The target was a bacterial nucleotidyltransferase, possibly a single domain of the full protein. Its site was a largely helical surface that mixed hydrophobic and charged side chains.

Target sequence: MSIKEIKDKLAKYFSTRPEIKVGYIFGSKAKGEKNRLSDIDVAILIDEKKATKNLSYRYKAKVLTELMGILRTQKVDLVILNESPLFLCFRVIRDGLILYSKDEIKRIRFEVKIMSRYLDRKFYYDRHVNLSLATIAKEGIL

Starting nanobody (VHH) sequence: DVQLVESGGGLVQPGGSLRLSCAASESIANINLLAWYRQGPGEQRELVAVILSGGPSIYADSVKGRFTISRDNAKNMVYLLMSNLRPEDTAVYYCNRFLHEPWGQGTQVTVSS

All structures and outcomes described here were predicted computationally, and none was tested by experiment. Residues were numbered sequentially along each chain, not by an antibody scheme. Each trial mutated the best binder so far, called the reference, and was compared with it.

Trial 1 introduced Ser57Asp in CDR2, where the serine had no stable contact with the target. The variant ranked worse and was dropped. It could not be placed reliably on the target, so contacts did not explain the result.

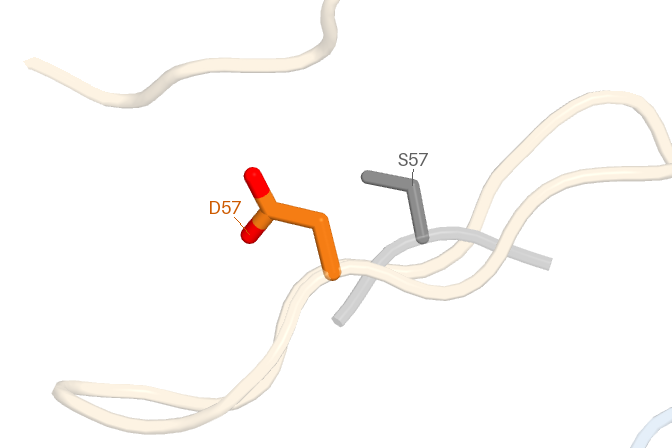
Ser57Asp, with the old side chain in gray and the new in orange; target residues, blue in the close-ups, were too distant to be drawn here. In every panel, a dashed line is a polar contact in that particular model; the text goes by what most predictions agree on, which may be fewer bonds.

Trial 2 combined Leu33Val/Ser57Ala. Leu33 in CDR1 lay against target Met115, while Ser57 made no lasting contact. The calculation favored the pair, which became the reference. Val33 touched target Ile93 as well as Met115, and the binder shifted. Its Leu52, Ile58 and Phe98 gained contacts with target Val112, Leu119 and Tyr118, respectively, while its Asn30 and Asn32 let go of target Ile98. Broader hydrophobic packing may have outweighed that loss, but neither mutation could be credited alone.

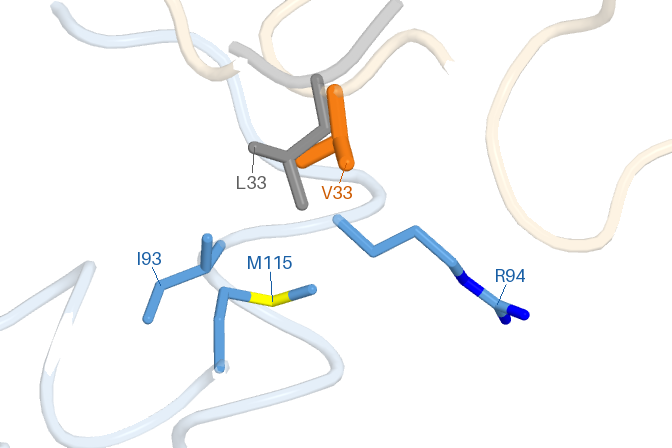
Leu33Val with target Ile93, Arg94 and Met115.

Trial 3 made Val33Gln, replacing the valine that rested on target Ile93 and Met115. By the model, this variant was far less likely to bind. No dependable binding geometry emerged; a polar amide was probably a poor match for those nonpolar neighbors.

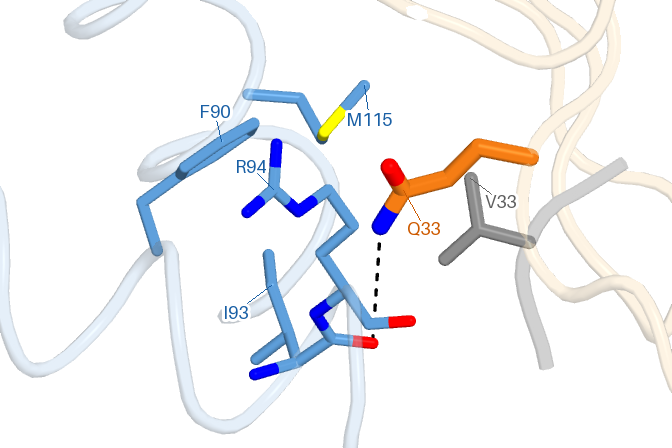
Val33Gln with target Phe90, Ile93, Arg94 and Met115.

Trial 4 tested Leu52Tyr in CDR2, where the leucine sat against target Glu111, Val112 and Met115. The mutation was computed to be strongly unfavorable. The binder's position became uncertain, perhaps because the larger, rigid ring did not fit the space that leucine had filled.

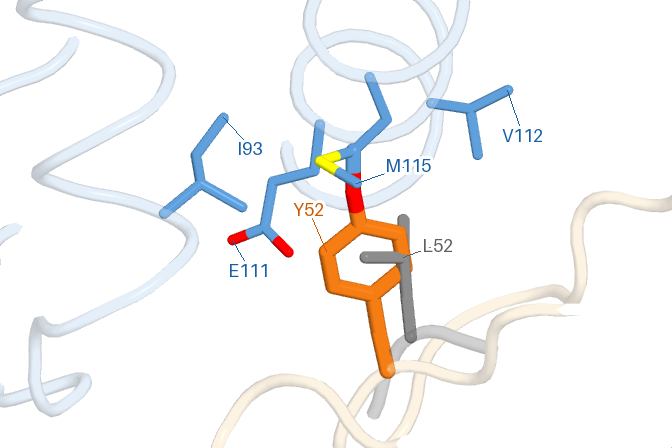
Leu52Tyr with target Ile93, Glu111, Val112 and Met115.

Trial 5 paired Asn32Pro/Phe98Met. Asn32 in CDR1 hydrogen-bonded to target Glu111 and the backbone of Ile93, and Phe98 in CDR3 nestled among target Phe90, Met115, Tyr118 and Leu119. The pair ranked far worse and yielded no reliable complex. Proline cannot donate hydrogen bonds and methionine lacks a flat aromatic face, so either change could have been responsible.

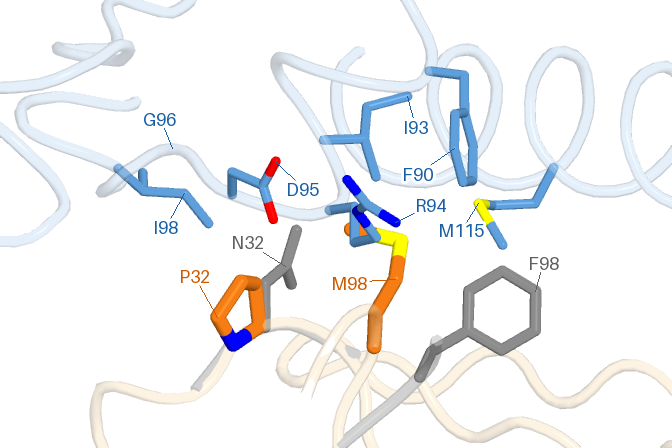
Asn32Pro/Phe98Met laid onto the earlier design's pose, with target residues including Phe90, Ile93, Arg94 and Met115.

Trial 6 made Pro56Ala in CDR2, where the proline leaned on target Ile108 and Val112. This mutation was expected to help and was carried forward. Ala56 only grazed those residues, but binder Ser53 gained a hydrogen bond to target Arg107. Removing the proline's backbone constraint may have let the loop settle more comfortably.

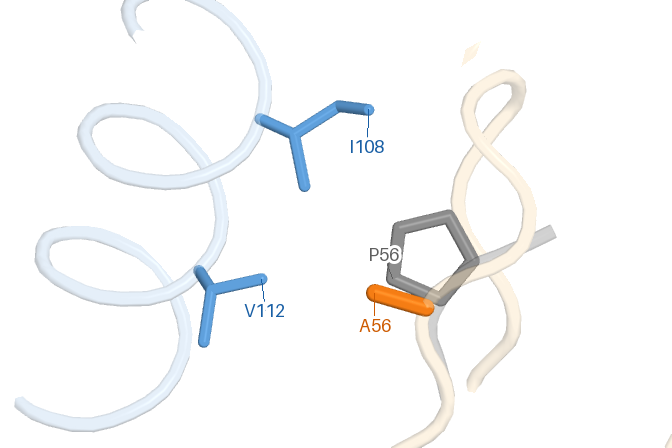
Pro56Ala with target Ile108 and Val112.

Trial 7 applied Val33Leu/Ala56Pro/Glu101Gly. In the reference, Val33 contacted target Ile93, Arg94 and Met115, Ala56 brushed target Ile108 and Val112, and Glu101 in CDR3 had no consistent partner. The calculation disfavored the combination. Leu33 touched target Arg94 and Met115, and Pro56 met target Ile108. As the binder shifted, its Ser53 bonded to target Arg107 through the backbone instead of the side chain, and its Asn32 and Phe98 lost packing against target Ile93 and Tyr118, respectively. The proline's return plausibly contributed, given trial 6, although the effects were not separated.

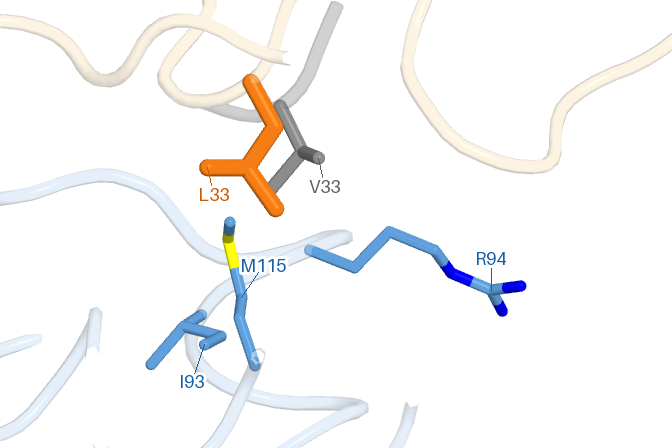
Val33Leu with target Ile93, Arg94 and Met115.

Trial 8 introduced Val33Thr/Val50Thr/Gly54Asn. Val33 lay against target Ile93, Arg94 and Met115. In CDR2, Val50 lightly touched target Met115 and Leu119, and Gly54 skimmed target Arg107 and Ile108. The set was expected to hurt considerably, and the model found no convincing placement. Hydroxyl groups beside a hydrophobic patch, or the loss of glycine's flexibility, could have been the cause.

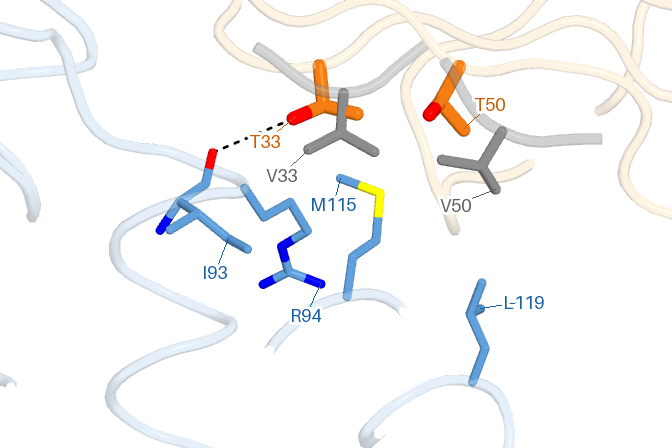
Val33Thr/Val50Thr with target Ile93, Arg94, Met115 and Leu119.

Trial 9 tested Leu99Glu in CDR3, where the leucine contacted target Phe90 and Tyr118. The variant was less likely to bind, by the model. Glu99 nevertheless formed salt bridges with target Arg94 and Lys122, and both touched and hydrogen-bonded to target Tyr118. In this background, those interactions may not have repaid the lost Phe90 contact and the cost of stripping water from a carboxylate.

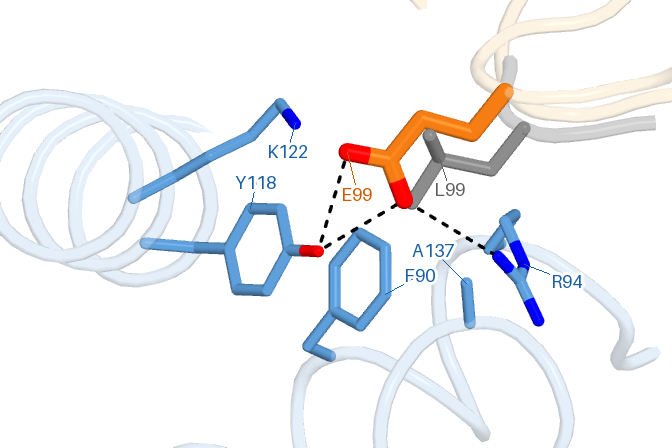
Leu99Glu with target Phe90, Arg94, Tyr118 and Lys122.

Trial 10 combined Asn32Ser/Ser53Gly. Asn32 rested on target Ile93 and hydrogen-bonded to its backbone and to target Glu111, while Ser53 bonded to target Arg107. The calculation strongly disfavored the pair. Ser32 kept the packing and the Glu111 bond but not the bond to the Ile93 backbone, and Gly53 made only glancing contact with target Arg107 and Glu111. The binder moved, gaining hydrogen bonds from its Asn30 and Arg97 to the target backbone at Ile98 and Arg94, while its Phe98 left target Leu119. The smaller residues probably anchored the loops less well, though their shares were unknown.

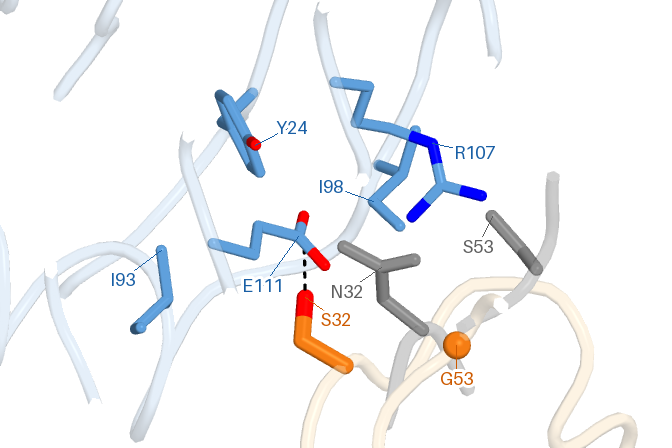
Asn32Ser/Ser53Gly with target Ile93, Ile98, Arg107 and Glu111.

Trial 11 made Gly55Arg/Leu99Glu. Gly55 in CDR2 had no persistent contact, and Leu99 lay on target Phe90 and Tyr118. The variant ranked far worse, with no trustworthy bound arrangement. Because Leu99Glu alone had cost less, the arginine probably added a penalty, perhaps by straining the loop.

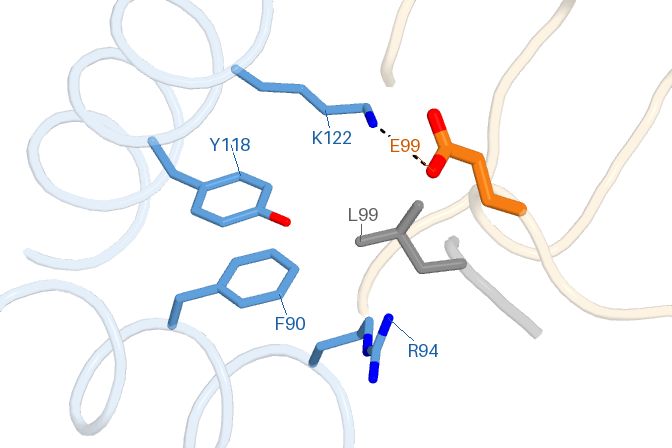
Leu99Glu with target Phe90, Arg94, Tyr118 and Lys122.

Trial 12 applied Val33Leu/Ile58Phe/Leu99Glu. Val33 touched target Ile93, Arg94 and Met115; Ile58 in CDR2 touched target Met115 and Leu119; and Leu99 touched target Phe90 and Tyr118. The combination was computed to be favorable and became the reference. Leu33 exchanged target Ile93 for Phe90, and Phe58 extended its position's contacts to target Val112 and Ser116. Glu99 formed a salt bridge with target Arg94 and lay against target Tyr118, hydrogen-bonding to it. Binder Val50 closed onto target Met115, while binder Ser53 lost its bond to target Arg107. The ring's wider coverage was a plausible source of the gain, since the other mutations had appeared in disfavored variants, but Ile58Phe was not tested alone.

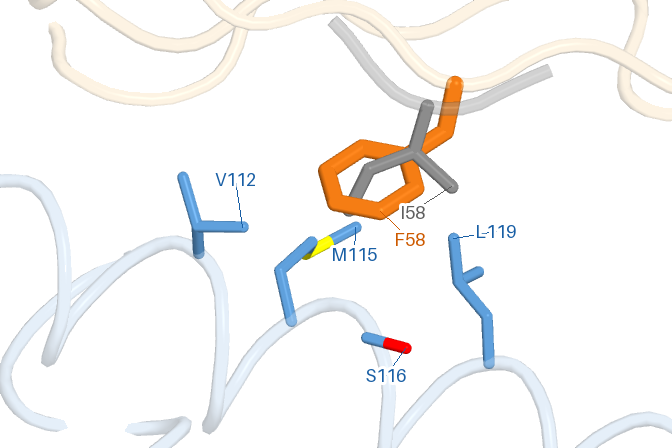
Ile58Phe with target Val112, Met115, Ser116 and Leu119.

Trial 13 introduced Leu52Lys/Phe58Leu/Glu99Ile. Leu52 contacted target Glu111, Val112 and Met115, Phe58 covered the adjoining helical surface, and Glu99 engaged target Arg94 and Tyr118. The model judged this variant much less likely to bind and could not position it with confidence. A charge at position 52, a smaller side chain at 58 and the loss of polar bonds at 99 were all possible causes.

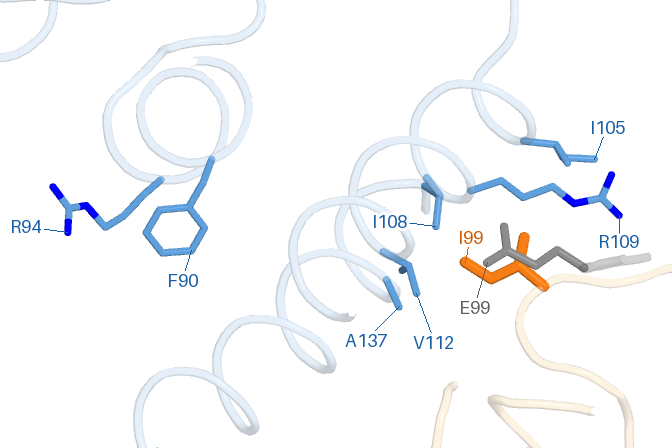
Glu99Ile with target residues including Phe90, Arg94, Ile108 and Val112.

Trial 14 tested Phe58Met, replacing the ring that spanned target Val112, Met115, Ser116 and Leu119. It ranked worse. Met58 retained only target Met115 and Leu119, much like the original isoleucine, which supported the inference that the ring's breadth mattered.

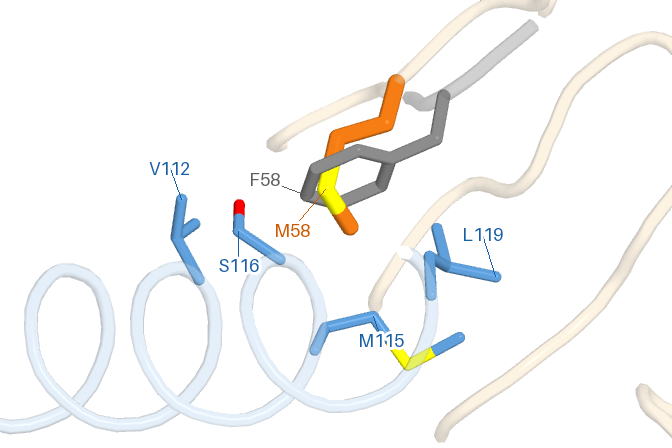
Phe58Met with target Val112, Met115, Ser116 and Leu119.

Trial 15 made Phe98His, at the residue seated among target Phe90, Met115, Tyr118 and Leu119. The calculation heavily disfavored it. His98 contacted target Arg94 instead. Binder Asn32 also lost its bond to target Glu111, and binder Phe58 and Glu99 lost packing against target Ser116 and Tyr118, respectively. The smaller, more polar ring apparently could not hold the hydrophobic cluster, loosening other parts of the interface.

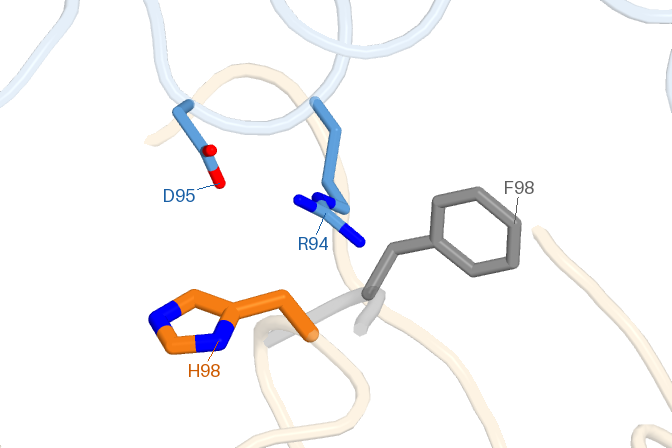
Phe98His, with the old binder laid onto the new pose, beside target Arg94 and Asp95.

The best design overall came from trial 12 and ranked far better than the start, with a confidently predicted interface. It carried Pro56Ala/Ser57Ala/Ile58Phe/Leu99Glu, position 33 having returned to leucine.

Final sequence: DVQLVESGGGLVQPGGSLRLSCAASESIANINLLAWYRQGPGEQRELVAVILSGGAAFYADSVKGRFTISRDNAKNMVYLLMSNLRPEDTAVYYCNRFEHEPWGQGTQVTVSS

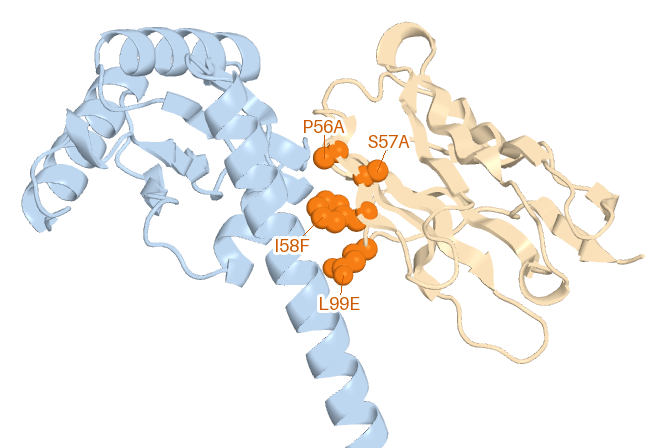
The final complex, with the target in pale blue, the binder in pale orange and side chains that differ from the start as orange spheres.

Taken together, the predictions favored a binder that covered the hydrophobic surface around target Met115, including Phe90, Val112, Tyr118 and Leu119. That coverage came from phenylalanine at binder positions 58 and 98, leucine at 52, and leucine or valine at 33, supported by Val50. Binder Asn32 supplied hydrogen bonds to target Glu111 and the Ile93 backbone, and alanine was preferred to proline at binder position 56. Binder Glu99 paired with target Arg94 and Tyr118 but was favored only alongside Leu33 and Phe58, so a new salt bridge did not by itself signal improvement. The predictions argued against polar replacements at binder positions 33 and 98, tyrosine at 52, aspartate at 57 and giving up the ring at 58. Less directly, through combined mutations, they also argued against replacing Asn32 or the CDR2 glycines.